A tryptophan lies amid the binding site on this target, an AlpA family phage regulatory protein from a Rhodocyclaceae bacterium. Nonpolar and positively charged residues flank its broad ring.

Target sequence: MKTKKQETAPPSAQPKSLRPRQVAELLGIGLSTVWVWAKRPGFPPARKIGPQVTVWDRDEVIAWRDAQVQQ

Starting minibinder, 88 residues: PSVEEQLDILIDRLDPEMSVLMDYVARGPGSMPERTGDRLERFVDEMDRRGSAIESASDNHSPKAQAQIRDIKGMVAHMRELIAELRQ

Predicted starting complex, target first:
């Protein structure tokens, strides 16, 4: 099965954008630590999708996590 | 509502305000209006009081509730630190 536009239509258990608590769960860290790390220049950039809504790209967070293990 | 549901409500209220606060952090010192700082301090104080009341209502909390309480306390502490930094 090849990845196509249609293959991205079904509901996913793993959202593309992560809320702060979802980042915390993915990385196994506390919620406040997510916000502390968000200020660090190497951490994936947060994205504002509304005035009070901040999210992270799931794939970028995973890539960052995996890069930390290699160091 | 259950203890865990009550704690989720507090956490869900904290994230939007941290998002707002982080915008001011990005803009730098002196960017946050005094009335905004006052509002955020009152908000953080309210979340702290509500979290502490839930914590004190039982001697025995589930592991999830314990983690939620730690999250609330951590967020409260971090927000206070940032507000103080912006107001220097």
């Amino acid at each position: 099965m090849k990845t196509k536009k249609q293959e991205t239509a079904p509901p996913s258990a793993q959202p593309k954008s992560l809320r702060p608590r979802q980042v915390a769960e993915l990385l196994g860290i506390g919620l406040s630590t997510v916000w502390v790390w968000a200020k660090r220049p190497g951490f994936p950039p947060a994205r504002k999708i509304g005035p009070q809504v901040t999210v992270w790209d799931r794939d970028e967070v995973i890539a960052w996590r995996d890069a930390q293990v290699q160091q | 509502p259950s203890v865990e549901e009550q704690l989720d409500i507090l956490i869900d209220r904290l994230d939007p305000e941290m998002s707002v606060l982080m915008d001011y952090v990005a803009r730098g010192p002196g960017s946050m209006p005094e009335r905004t700082g006052d509002r955020l301090e009152r908000f953080v104080d309210e979340m702290d009081r509500r979290g502490s009341a839930i914590e004190s209502a039982s001697d025995n909390h589930s592991p999830k509730a314990q983690a939620q309480i730690r999250d609330i306390k951590g967020m409260v502490a971090h927000m206070r630190e940032l507000i103080a930094e912006l107001r220097q």

Every structure here is predicted, and every binding outcome is inferred from those models rather than measured.

On binder helix 1, Asp8 and Asp23 form salt bridges with target Arg21 and Lys48, while Met18 and Met22 rest against target Trp35. On binder helix 3, Asp71, Met75 and His78 meet the target helix running through Leu31 and Val36. Each candidate alters the running best, initially the starting design.

## Candidate 1

What follows from S19Q in helix 1 and G74H in helix 3?

Predicted binding is greatly reduced, and no reliable pose emerges. Binder Ser19 originally hydrogen-bonds to target Lys48 and Thr54, while Gly74 grazes target Ser32. Either larger replacement might crowd the interface.

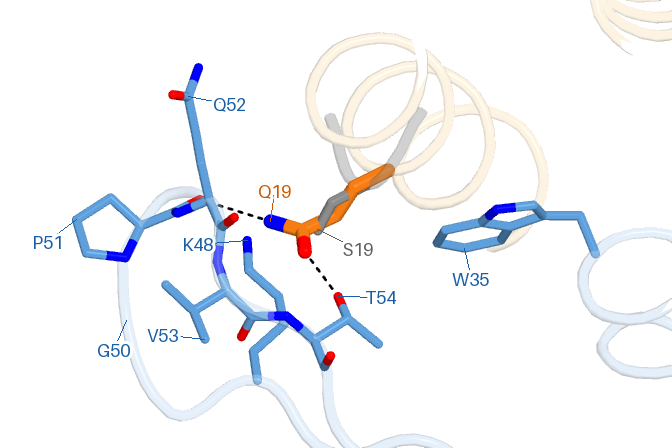
S19Q near target Lys48, Gln52 and Thr54, with the old side chain gray, the new one orange and target residues blue. Only one of the repeated predictions is pictured each time, with dashes for its possible hydrogen bonds; the description keeps to bonds found in a majority of the models.

## Candidate 2

How does S19A fare alongside M75F?

The pair is predicted to be tolerated, without displacing the running best. Ala19 gives up serine's hydrogen bonds but touches target Trp35 and Gln52, and Phe75 keeps methionine's target partners, Leu31, Ser32 and Trp35. Binder Asp15 gains a hydrogen bond to target Trp35, so gains may offset losses.

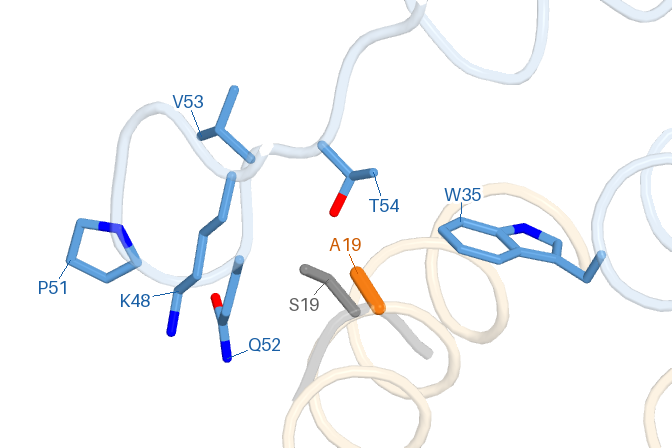
S19A beside target Trp35, Lys48, Gln52 and Thr54.

## Candidate 3

What does D8F do in helix 1?

Predicted binding is reduced. Phenylalanine still lies against target Arg21 but cannot reproduce aspartate's salt bridge, suggesting that charge matters here. Binder Ile11 also loses that arginine, and binder Ser19 loses its backbone hydrogen bond to target Lys48.

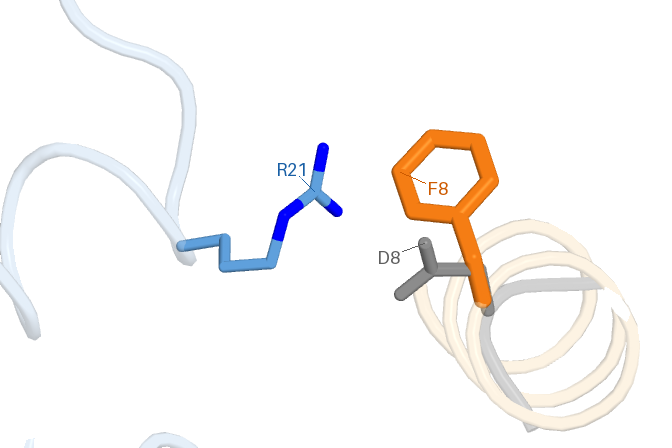
D8F next to target Arg21.

## Candidate 4

What happens when helix 3 receives D71P and L82P?

They are predicted to be severely damaging, leaving the placement uncertain. Binder Asp71 ordinarily hydrogen-bonds to the backbone of target Leu31, and Leu82 brushes target Lys39. Proline cannot supply aspartate's bond, and either proline could distort the helix.

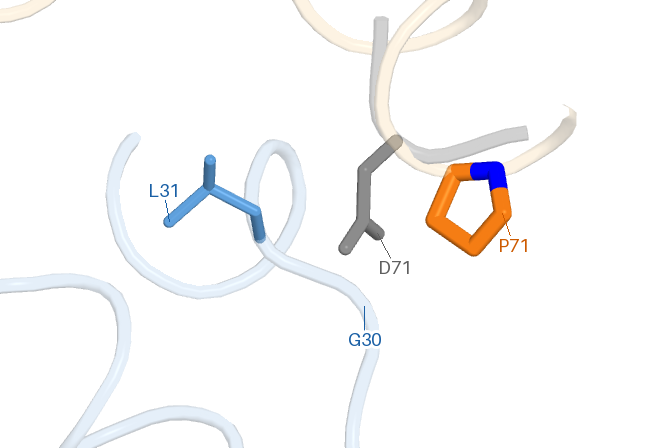
D71P overlaid on the earlier pose, with target Gly30 and Leu31.

## Candidate 5

How do D8E and D15N act together in helix 1?

They reduce predicted binding. Glu8 retains the salt bridge to target Arg21, and Asn15 stays against target Pro20 while adding a hydrogen bond to Trp35. However, binder Ser19 and Val20 lose contact with target Gln52, and Ser19's backbone bond to target Lys48 disappears. Those losses may outweigh the gain.

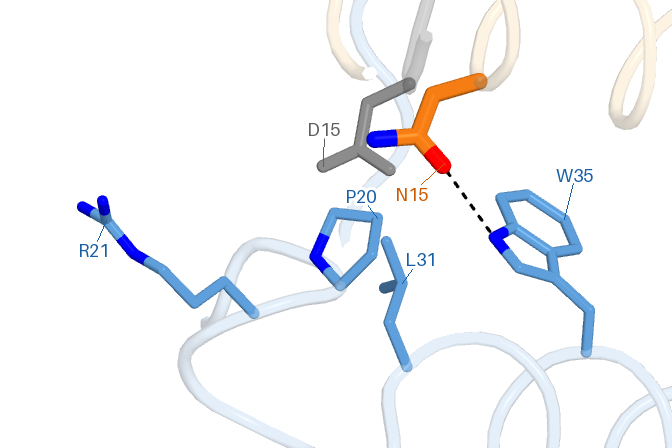
D15N among target Pro20, Arg21, Leu31 and Trp35.

## Candidate 6

What comes of I11W in helix 1 with D71L?

Predicted binding is sharply reduced, with no dependable model of the complex. Tryptophan adds bulk where Ile11 meets target Arg21, and leucine cannot make Asp71's hydrogen bond to target Leu31. Either could be responsible.

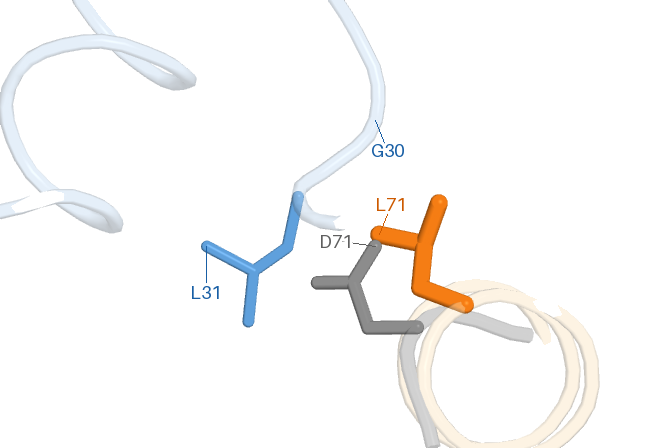
D71L superimposed on the earlier pose, near target Gly30 and Leu31.

## Candidate 7

What if I11W comes with D15M?

This combination is predicted to be highly damaging, and its pose is unresolved. Both substitutions enlarge residues facing target Pro20 and Arg21. I11W recurs from the previous candidate, making it suspect, but its effect is not isolated.

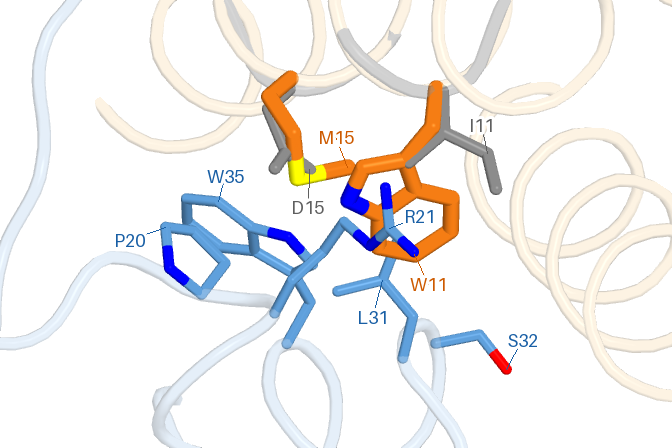
I11W and D15M laid onto the earlier pose, by target Pro20, Arg21 and Trp35.

## Candidate 8

What is the effect of D71W alone?

Predicted binding is greatly reduced, and no trustworthy pose remains. A large ring replaces the short aspartate that bonds to the backbone of target Leu31. This spot probably suits a compact hydrogen-bond acceptor, consistent with the proline and leucine candidates.

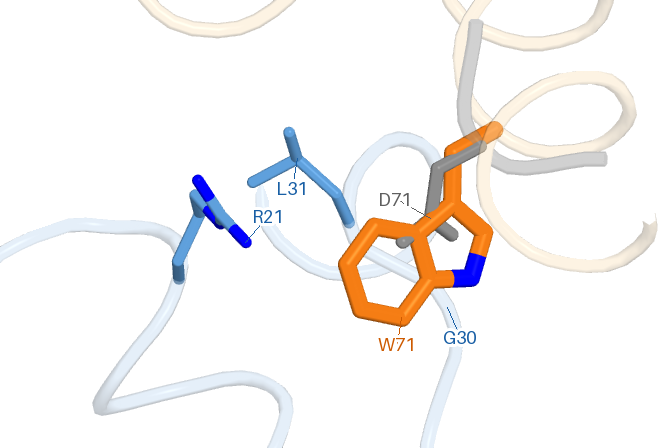
D71W with target Arg21, Gly30 and Leu31.

## Candidate 9

How does helix 1 respond to D15N and P16N?

Predicted binding is improved, and both substitutions enter the running best. Asn15 keeps target Pro20, reaches Leu31 and hydrogen-bonds to Trp35; a neutral amide may suit these nonpolar surroundings. Asn16 touches target Gln52 as proline does, and binder Glu17 gains a hydrogen bond to that glutamine. D15N also appears in the poorer candidate 5, so it cannot take sole credit.

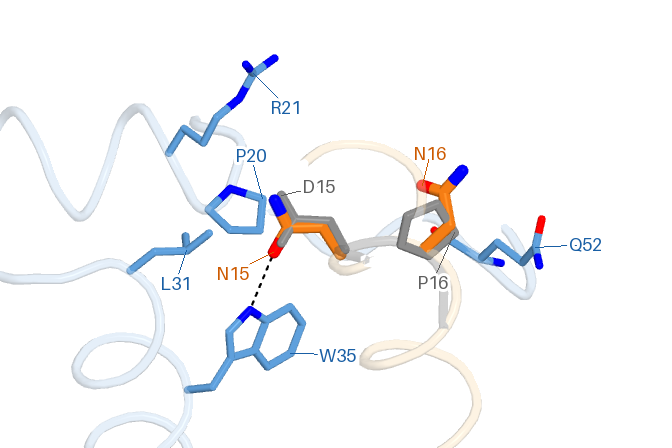
D15N and P16N near target Pro20, Leu31, Trp35 and Gln52.

## Candidate 10

Where do N15M and M75V lead?

They are predicted to be strongly damaging, yielding no credible pose. Met15 lacks the amide that bonds to target Trp35. Valine, shorter and less suited to helices than methionine, may cover target Leu31, Ser32 and Trp35 poorly.

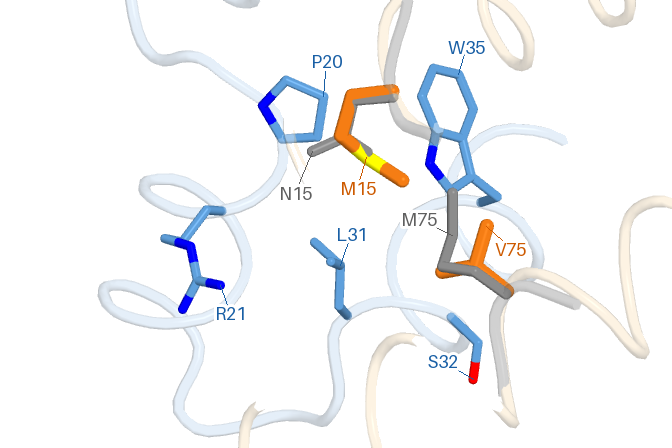
N15M and M75V around target Pro20, Leu31, Ser32 and Trp35.

## Candidate 11

What results from E17Q in helix 1 and Q68E in helix 3?

The pair is predicted to be advantageous and is carried forward. Gln68 has no consistent target partner, whereas Glu68 forms a salt bridge with target Arg21. Gln17 only grazes target Gln52, in place of glutamate's hydrogen bond. The new charge pair is a plausible explanation, though neither substitution is tested alone.

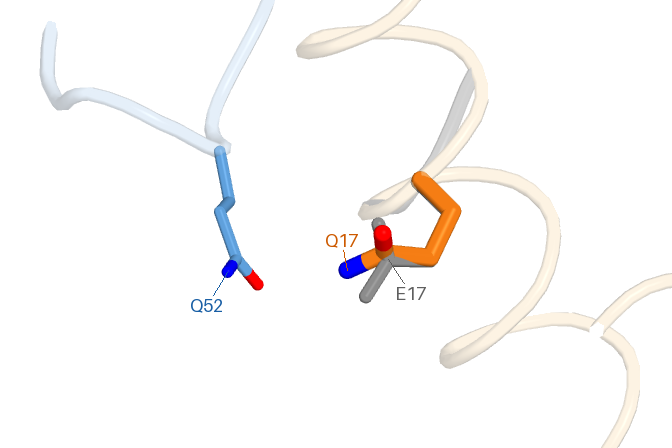
E17Q beside target Gln52.

## Candidate 12

How do E68Y and L82Y fare in helix 3?

Predicted binding is heavily reduced. Tyr68 trades the salt bridge to target Arg21 for a hydrogen bond and packing, while Tyr82, like leucine, meets target Lys39. Binder Ile11 and His78 lose target Arg21 and Trp35, respectively. Lost charge pairing and added bulk may both contribute.

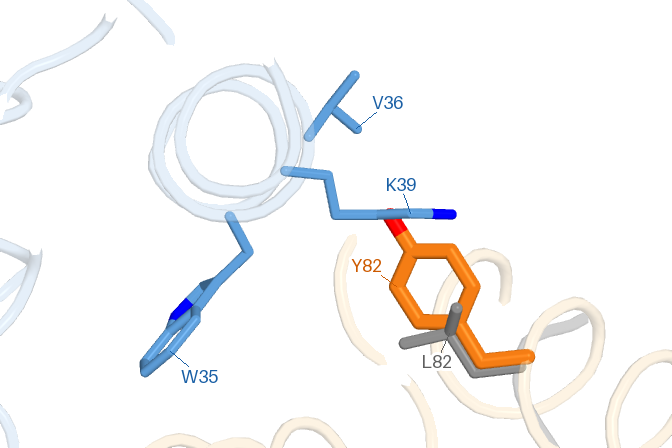
L82Y near target Trp35, Val36 and Lys39.

## Candidate 13

What do D8W and H78W bring?

Together they are predicted to be very damaging. Trp78 keeps histidine's contacts with target Trp35 and Val36 and adds Lys39, but Trp8 merely leans on target Arg21. As with D8F, the missing salt bridge is a likely cost.

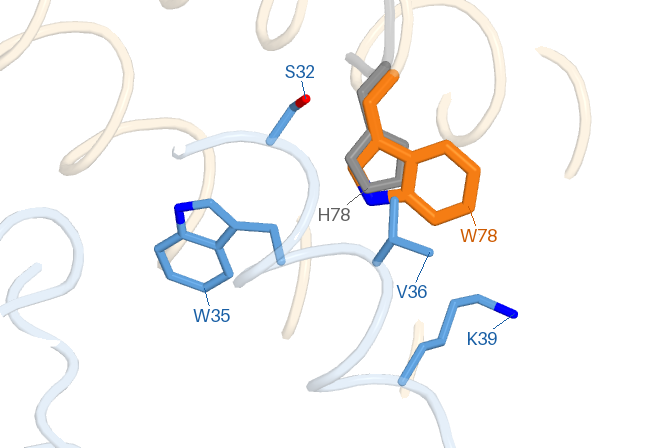
H78W among target Ser32, Trp35, Val36 and Lys39.

## Candidate 14

What happens with M75R and L82M?

Predicted binding is drastically reduced, and the binder has no reliable placement. Arginine puts a charge where Met75 covers target Leu31 and Trp35. That seems harsher than exchanging nonpolar residues beside target Lys39, although the effects are not separated.

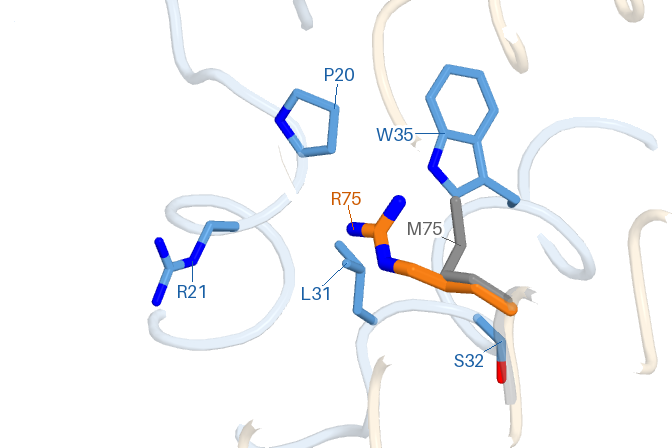
M75R overlaid on the earlier pose, with target Leu31, Ser32 and Trp35.

## Candidate 15

How does the design respond to S19Y and M75Y?

Its predicted binding is greatly reduced. Tyr19 spreads across target Trp35, Ala46, Arg47, Lys48 and Thr54 without serine's hydrogen bonds. Tyr75 preserves methionine's contacts and hydrogen-bonds to target Trp35. Target Arg21 gains a salt bridge to binder Asp71 but loses binder Asp8 and Ile11, suggesting that the rings shift the fit.

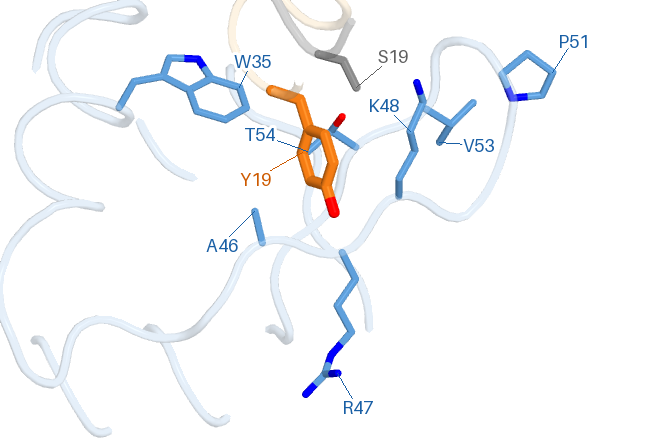
S19Y with target Trp35, Ala46, Arg47, Lys48 and Thr54.

## Candidate 16

What does N16G do in helix 1?

Predicted binding is improved, making this the running best. Glycine gives up most of asparagine's contact with target Gln52, while binder Ser19 gains a hydrogen bond to the backbone of target Pro51. Removing the side chain may let this target loop settle more favorably.

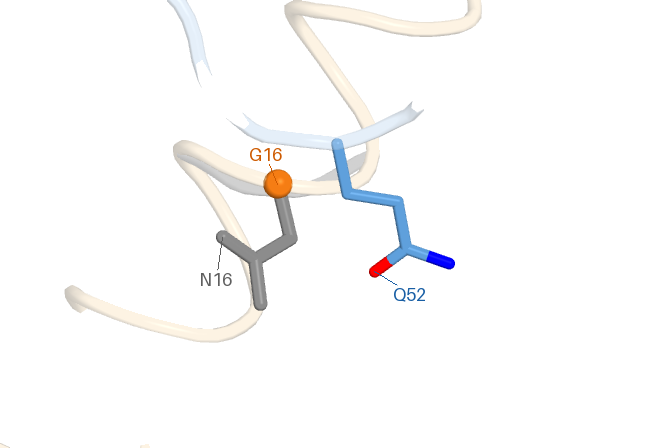
N16G next to target Gln52.

## The resulting design

Candidate 16 is the overall best, carrying D15N, P16G, E17Q and Q68E relative to the start. Its predicted binding is greatly improved, and its interface is modelled with confidence.

Final sequence: PSVEEQLDILIDRLNGQMSVLMDYVARGPGSMPERTGDRLERFVDEMDRRGSAIESASDNHSPKAQAEIRDIKGMVAHMRELIAELRQ

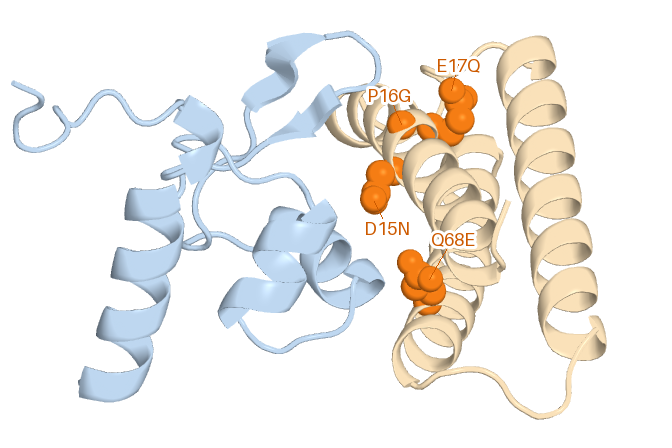
The final complex, with the target pale blue, the binder pale orange and side chains that differ from the start as orange spheres.

## What the target wants

The predictions favor acidic binder residues at 8 and 68 to pair with target Arg21, with Ile11 alongside. Binder Lys64 also sits near that arginine, a possible repulsion that remains untested. Around target Trp35, the favored design places Met18, Met22, Met75 and His78 for packing and Asn15 for hydrogen bonding. Position 75 appears to suit a sizeable nonpolar side chain, with phenylalanine tolerated alongside S19A.

Small residues are favored near the target's Pro51 and Gln52 loop: glycine at binder position 16 and serine at 19, where alanine is tolerated with M75F. Binder Gln17 hydrogen-bonds to target Gln52 in the final model, Asp23 pairs with target Lys48, and Asp71 bonds to the backbone of target Leu31.

The clearest things to avoid are aromatic replacements for binder Asp8 and Asp71. Paired substitutions also caution against bulk at 11 or 19, methionine at 15, tyrosine at 68, valine or arginine at 75, and prolines in helix 3.